The target is a GIY-YIG domain-containing protein.

Target sequence: MGARHYYVYILASHIGGTLYIGVTNDLIRRVGEHKLKLVEGFTEKYDVVKLVYFEQFDDPENAIKREKRLKKWSRAWKIALIEKDNPGWIDLYPEIAGGGG

Starting nanobody, numbered sequentially rather than by an antibody scheme: EVQLLESGGGEVQPGGSLRLSCAASGFTFSNRMMSWYRQAPGKQREWVSTIAYGDSTHYAESVKGRFTISRDNAKNTLYLQMSSLRAEDTAVYYCAKRGPPRYTGGQRGKPYYWGQGTLVTVKP

Predicted complex (target, then binder):
Amino acid sequence: MGARHYYVYILASHIGGTLYIGVTNDLIRRVGEHKLKLVEGFTEKYDVVKLVYFEQFDDPENAIKREKRLKKWSRAWKIALIEKDNPGWIDLYPEIAGGGG
Amino acid sequence: EVQLLESGGGEVQPGGSLRLSCAASGFTFSNRMMSWYRQAPGKQREWVSTIAYGDSTHYAESVKGRFTISRDNAKNTLYLQMSSLRAEDTAVYYCAKRGPPRYTGGQRGKPYYWGQGTLVTVKP
Repeated sequence: MGARHYYVYILASHIGGTLYIGVTNDLIRRVGEHKLKLVEGFTEKYDVVKLVYFEQFDDPENAIKREKRLKKWSRAWKIALIEKDNPGWIDLYPEIAGGGG
Repeated sequence: EVQLLESGGGEVQPGGSLRLSCAASGFTFSNRMMSWYRQAPGKQREWVSTIAYGDSTHYAESVKGRFTISRDNAKNTLYLQMSSLRAEDTAVYYCAKRGPPRYTGGQRGKPYYWGQGTLVTVKP
């Protein structure tokens, strides 16, 4: 059992769409919960479930501080962050859920 | 350690075709998100194409319909089939593997592993 990991993540509805920022210690489960709510029709109009960005932390305090800073960023700054590492806004979830890593 | 080795570059006439290869090692290759980037002289490196989990494929607008990304999981090899090549496609092409940005002690690690690149020259 290795060190516990913490994640700050960004969900999007589509390329250039509505963004959601969160923090979690179980990224696979948390994003899966967001996606399950969409499938069951709870958030039909705001399907903010595509995992377009995440950062991994060893320390929960730094993850929480980062999440708070990102929430205060302008939309343009958040988009730039996503596009720096994921210019295609590709859903990152299948890889982490299927490959574990 | 992650290692990526590109090959298949060369000189080609406008309208021609090339297939680039990237031999990968040091990680479980199957279903991993893998990308091609390119860098023309004097320009910033730009994204070309990505093959994602489940072999879904994604392309920059400038190459849609002309380039095809694929892979062979048995050979741990990523491919880029380039067709209808133009002068603006001249660049060093890089294979890339993305990892998540990682913060340790408040510092962000690098999210990408790169190969050495292979040069594609489309003659005028």

All structures and effects on binding described here are computed predictions, not laboratory measurements.

Problem: What does the replacement M33L, in the binder's CDR1, do to the starting design?

Solution: It is predicted to be neutral, so the starting design remains the current lead. Met33 rests against target Ile90 and Leu92, and its backbone hydrogen-bonds to target Glu95. Leucine keeps that bond and the Ile90 contact while trading Leu92 for Glu95, which suggests that a similar hydrophobic side chain can serve.

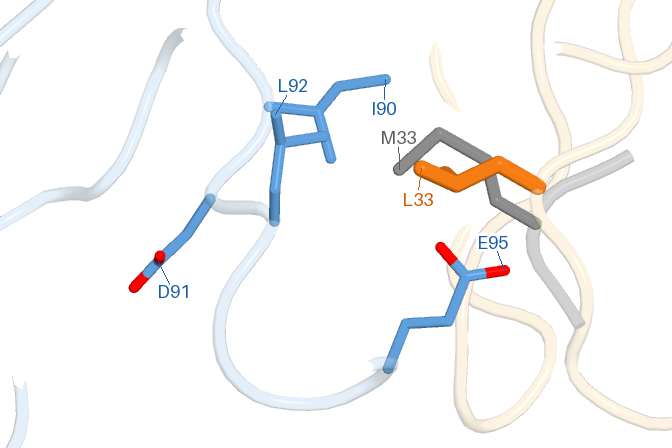
M33L beside target Ile90, Leu92 and Glu95, with the old side chain gray, the new one orange and target residues blue. Dashes in these pictures mark polar contacts in a single prediction; the text goes by what most predictions agree on, which may be fewer bonds.

Problem: How does the binder fare with N31Q in CDR1 and Y103F in CDR3?

Solution: The pair ranks level with the current lead and is not kept. Binder residue 31 only grazes target Glu95 either way. Tyr103 lies against target Glu55 and Phe57 and pairs its backbone with Gln56 and Asp58, whereas Phe103 merely brushes Gln56. Binder Tyr53 gains a hydrogen bond to target Gly98, but the contacts do not clearly explain why the losses cost so little.

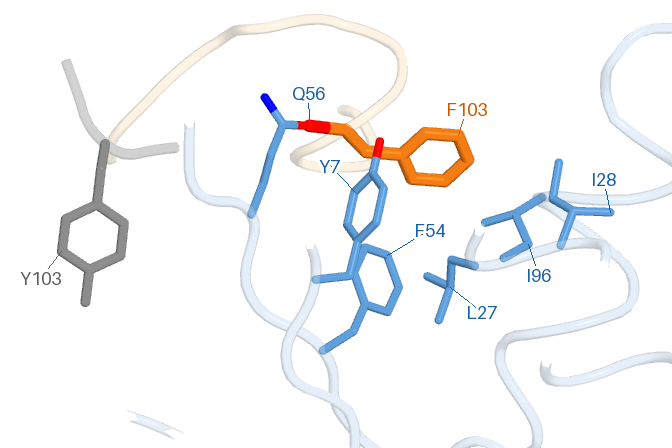
Y103F, with the old binder laid onto the new pose, near target Tyr7, Leu27, Ile28, Phe54, Gln56 and Ile96.

Problem: What follows from combining M33H with Y53L in CDR2?

Solution: This trial scores far below the current lead and is discarded. Met33 covers target Ile90 and Leu92, and binder Tyr53 lies along target Pro94, Glu95 and Gly98. The variant cannot be placed reliably on the target, so its contacts are unknown, and neither replacement can be blamed alone.

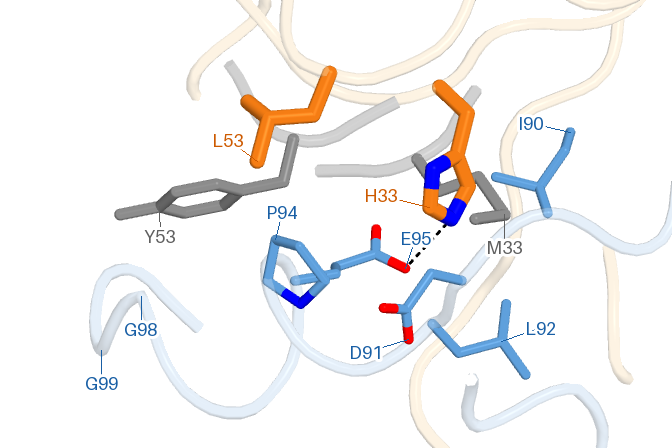
M33H and Y53L with target Ile90, Leu92, Pro94, Glu95 and Gly98.

Problem: What about Y53T on its own?

Solution: The predicted effect is neutral, and the lead stands. Threonine still touches target Pro94 and Glu95 but falls short of Gly98, while binder Tyr103 loses its backbone bond to target Asp58. An aromatic ring appears dispensable here.

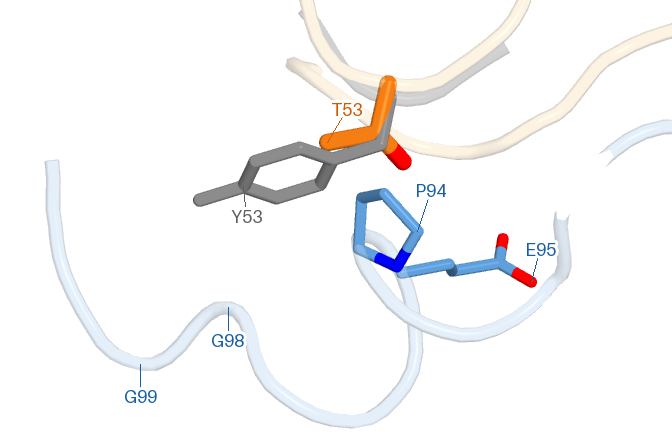
Y53T next to target Pro94, Glu95 and Gly98.

Problem: How does R108V, in CDR3, affect the design?

Solution: The ranking hardly moves, so arginine stays. Arg108 forms a salt bridge with target Asp85 but also sits near the positive Lys84, whereas valine makes no lasting contact. Losing an attraction and a repulsion together may even out. Binder Pro101 also gives up its backbone bond to target Gln56 and settles against Phe54 and Gln56.

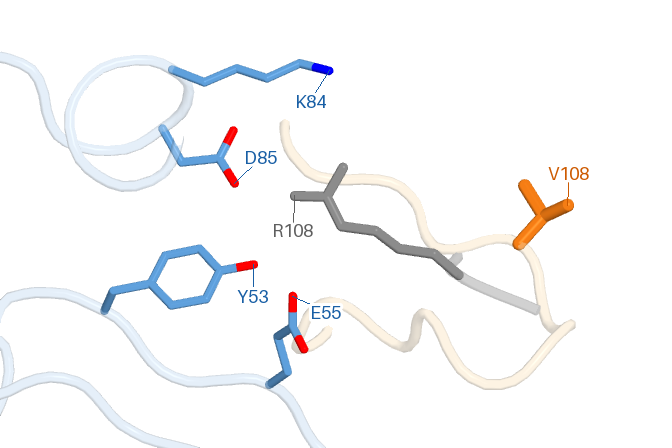
R108V with target Tyr53, Glu55, Lys84 and Asp85.

Problem: What happens when CDR3 takes both P101R and R108P?

Solution: Together they are predicted to be neutral and are set aside. Arg101 preserves proline's contact with target Glu55 and its backbone bond to Gln56, and takes over the Asp85 salt bridge that Pro108 cannot make. The bridge is thus only relocated, which may explain the tie, although binder Pro100 and Tyr103 lose some contact.

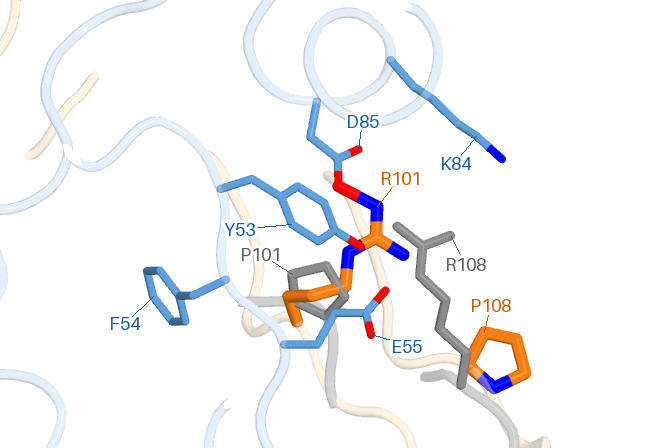
P101R and R108P near target Phe54, Glu55, Lys84 and Asp85.

Problem: What is the effect of Y112H, near the end of CDR3?

Solution: It is predicted to improve binding and becomes the current lead. Tyr112 leans on target Asp85 and hydrogen-bonds to its backbone, while the smaller His112 has no stable target contact in this model. The contacts do not account for the gain.

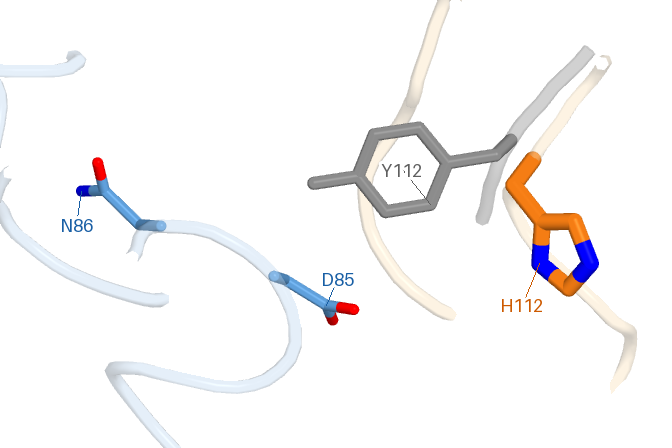
Y112H beside target Asp85 and Asn86.

Problem: Where does R98N, in CDR3, rank against this lead?

Solution: It ranks lower and is dropped. In the current lead, Arg98 presses against target Asp85 and forms a salt bridge with it. The short, uncharged asparagine scarcely reaches that residue, and a new salt bridge from binder Arg32 to target Glu95 apparently fails to compensate.

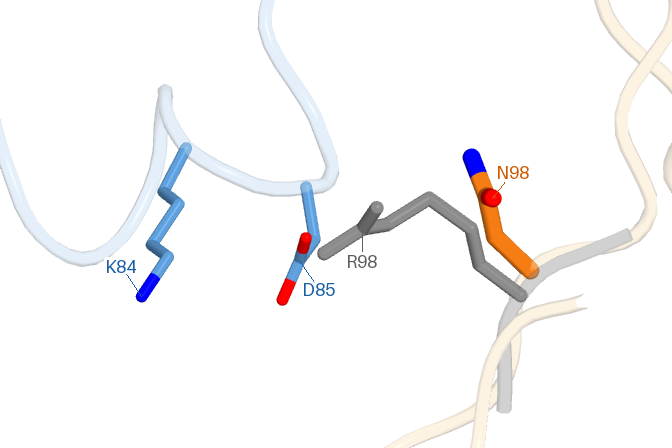
R98N near target Lys84 and Asp85.

Problem: What do G99Q and P101R do together in CDR3?

Solution: The pair scores above the current lead, and both are carried forward. Binder residue 99 has no steady partner before or after. Arg101 retains the contacts with target Glu55 and Gln56, adds Tyr53, and forms a salt bridge with Asp85, though it nears the like-charged Lys84. Binder Arg98 meanwhile moves from target Asp85 to Leu92. The bridge may help, but P101R was also part of a neutral pair, and neither replacement is tested alone.

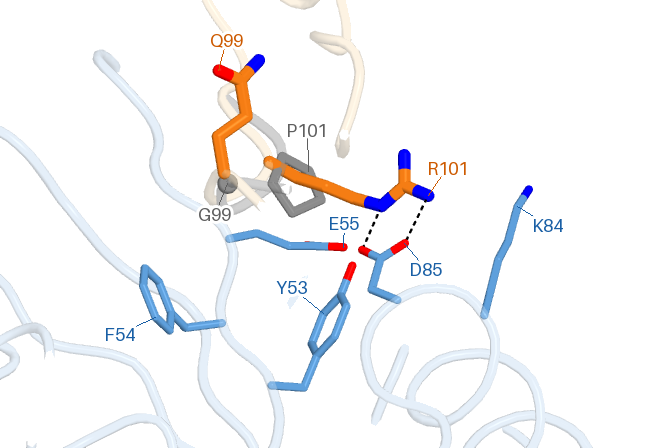
P101R and G99Q with target Tyr53, Glu55, Lys84 and Asp85.

Problem: With Arg101 in place, what does R108P do?

Solution: It is predicted to be neutral, leaving the lead unchanged. Neither arginine nor proline at this position holds on to the target in this background, so there seems to be little to lose.

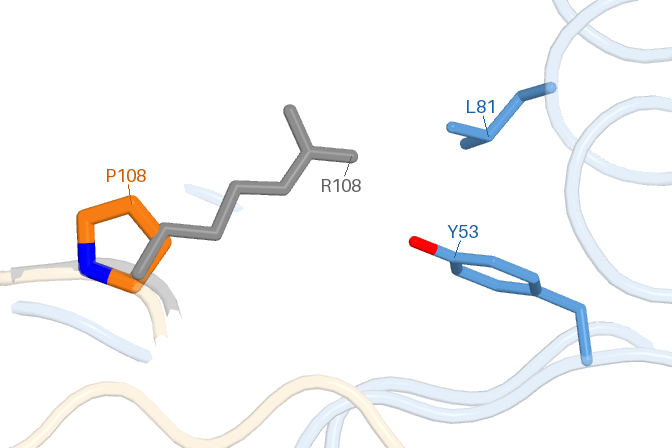
R108P near target Tyr53 and Leu81.

Problem: How does the design respond to M33R plus Y103D?

Solution: The combination is predicted to be strongly deleterious and is rejected. The binder shifts, and neither new residue finds a stable contact. Gone are the interactions of Met33 with target Ile90, Leu92 and Glu95, and those of Tyr103 with the target stretch from Glu55 to Asp58. A charge on a hydrophobic patch and an acid near Glu55 are both plausible causes, which this trial cannot separate.

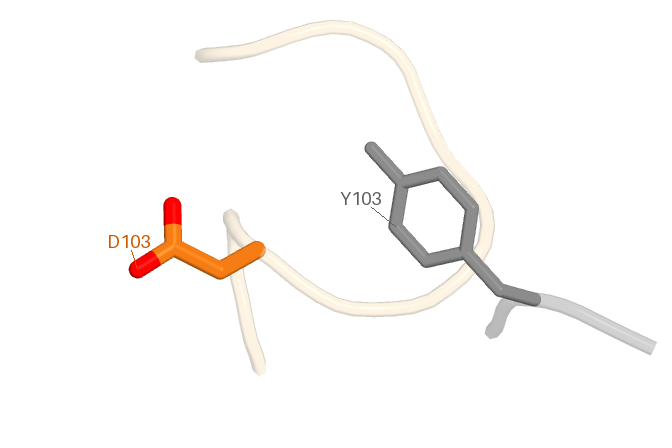
Y103D, with the old binder laid onto the new pose and no target residue close enough to draw.

Problem: What comes of H58W in CDR2?

Solution: It scores below the current lead, so histidine stays. Both rings rest on target Ile90. The bulkier tryptophan finds no additional partner and may fit less comfortably, but the contacts leave the decline unexplained.

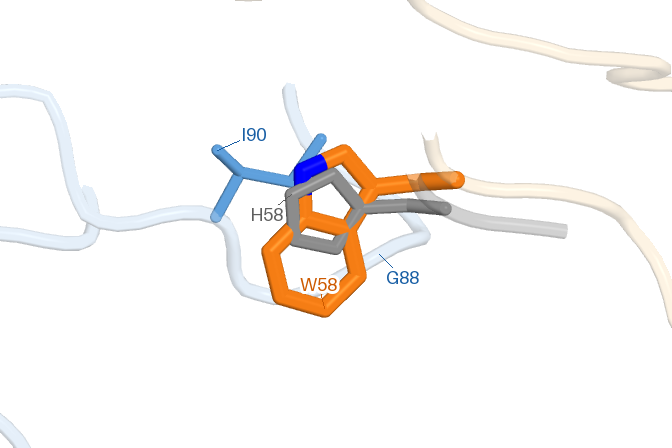
H58W beside target Gly88 and Ile90.

Problem: How does Y53R, also in CDR2, compare?

Solution: It ranks far lower and is not kept. Like tyrosine, arginine lies along target Pro94, Glu95 and Gly98, and it even hydrogen-bonds to the backbones of Pro94 and Gly98, so the contacts offer no explanation. Since threonine was tolerated earlier, the cost of partly burying a charge is a likelier cause than loss of the ring.

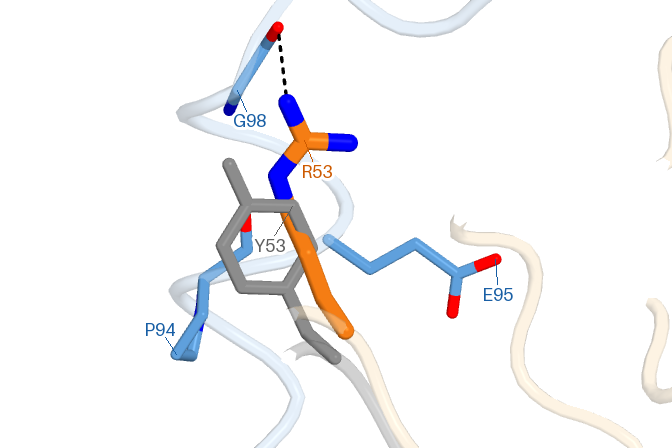
Y53R with target Pro94, Glu95 and Gly98.

Problem: What does R98Y do in CDR3?

Solution: This replacement is predicted to be beneficial and joins the current lead. Arg98 by now sits against target Leu92 without its earlier salt bridge, and tyrosine keeps that contact with a ring that probably suits a hydrophobic neighbor better. Elsewhere, binder Arg32 gains a salt bridge with target Glu95, binder Pro111 meets target Asp85, and binder His112 hydrogen-bonds to the Asp85 backbone.

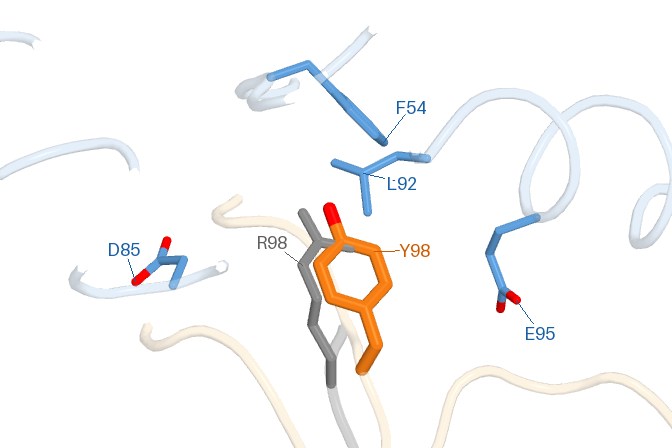
R98Y among target Phe54, Asp85, Leu92 and Glu95.

Problem: What is the result of P111G in the same loop?

Solution: The variant ranks higher and takes over as the current lead. Glycine gives up proline's contact with target Asp85. Binder Arg101 no longer nestles against Asp85 but keeps the salt bridge and escapes target Lys84, while binder Tyr103 loses its backbone bond to target Asp58. A more flexible loop may relieve the repulsion, though this is only an inference.

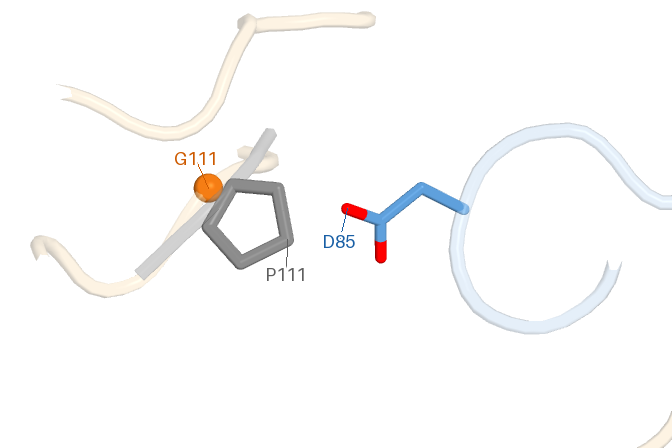
P111G next to target Asp85.

Problem: How does M33L behave in this changed background?

Solution: Once again it scores about the same, and methionine is retained. Leucine keeps the contact with target Ile90 and the backbone bond to Glu95 but misses Leu92. Binder Arg32 gains contact with target Glu95 as binder Tyr53 loses its hydrogen bond to target Gly98, changes that may offset each other.

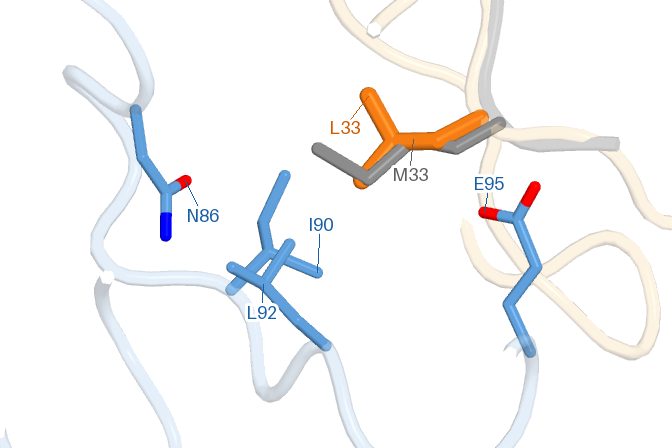
M33L with target Asn86, Ile90, Leu92 and Glu95.

Problem: What happens when R32Y in CDR1 accompanies R108V?

Solution: The pair is predicted to impair binding and is dropped. Arg32 forms a salt bridge with target Glu95, bonds to its backbone and touches Gly100, whereas tyrosine only skims Glu95. In this lead, Arg108 hydrogen-bonds to target Tyr53 and pairs with Glu55, despite the nearby Arg66, and valine does none of this. Lost charge pairing is a reasonable explanation, but each replacement's share is unknown, since the neutral R108V trial had a different background.

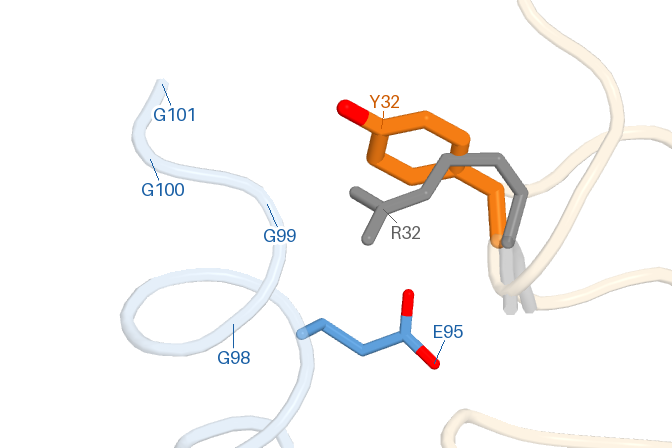
R32Y near target Glu95 and Gly98 to Gly101.

Problem: Where does Y98I leave the design?

Solution: It ranks below the current lead, so Tyr98 stays. Isoleucine touches target Asp85 instead of Leu92, and the binder's framework Tyr37 loses contact with target Pro87. Some hydrogen bonds elsewhere are gained and others lost. Hydrophobicity alone seems insufficient, perhaps because a short, branched side chain lacks the reach.

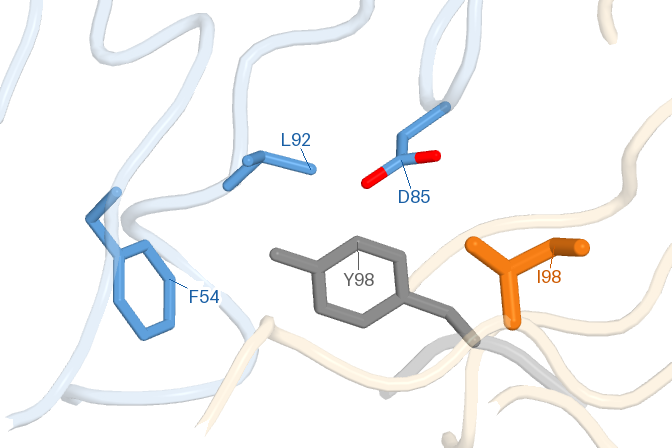
Y98I with target Phe54, Asp85 and Leu92.

Problem: What effect does Y103K have in CDR3?

Solution: It is predicted to be deleterious and is not adopted. Lysine preserves the contacts with target Glu55 and Phe57 and the backbone bond to Gln56. However, where tyrosine hydrogen-bonds to target Arg66, lysine brings a like charge that probably repels it. Binder Gly105 also loses its bond to target Asp58, and binder Arg108 its salt bridge with target Glu55.

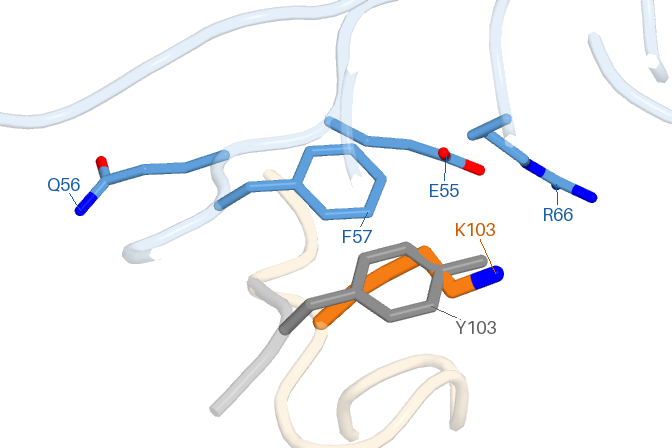
Y103K beside target Glu55, Gln56, Phe57 and Arg66.

The best design overall carries R98Y, G99Q, P101R, P111G and Y112H. It ranks far above the start, and its interface is predicted with confidence.

Final sequence: EVQLLESGGGEVQPGGSLRLSCAASGFTFSNRMMSWYRQAPGKQREWVSTIAYGDSTHYAESVKGRFTISRDNAKNTLYLQMSSLRAEDTAVYYCAKYQPRRYTGGQRGKGHYWGQGTLVTVKP

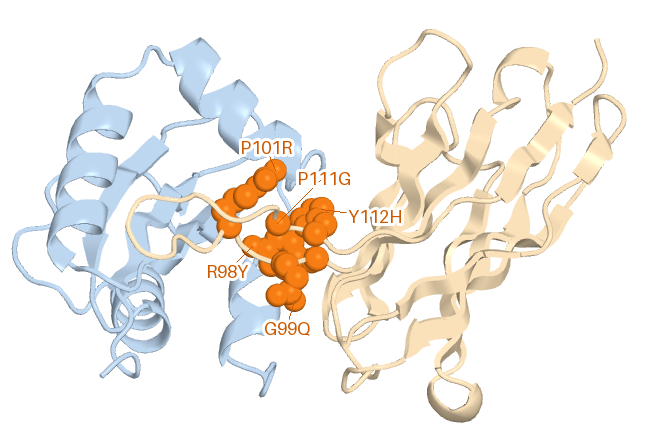
The final complex, with the target pale blue, the binder pale orange and side chains that differ from the start as orange spheres.

The predictions favor a binder that covers the target's surface from Pro87 to Gly98 with mostly uncharged side chains. Framework Tyr37 and Trp47 meet target Pro87, while binder Thr50, His58 and Met33 gather around target Ile90. Binder position 33 accepts methionine or leucine, position 53 tolerates threonine in place of tyrosine, and position 98 does best with a tyrosine reaching target Leu92.

They also favor a CDR3 that pairs its backbone with target Gln56 through positions 101 and 103, with binder Tyr103 against target Phe57 and bonded to Arg66. Binder arginines at 32, 101 and 108 meet target Glu95, Asp85 and Glu55, respectively. Glycine at binder position 111 and histidine at 112 are preferred for less certain reasons.

In the binder, the predictions disfavor arginine at 53, lysine at 103, tryptophan at 58, and asparagine or isoleucine at 98, along with the pairs M33H with Y53L, M33R with Y103D, and R32Y with R108V. Positive charge appears most useful where it forms a salt bridge, and is best kept off the target's hydrophobic patch.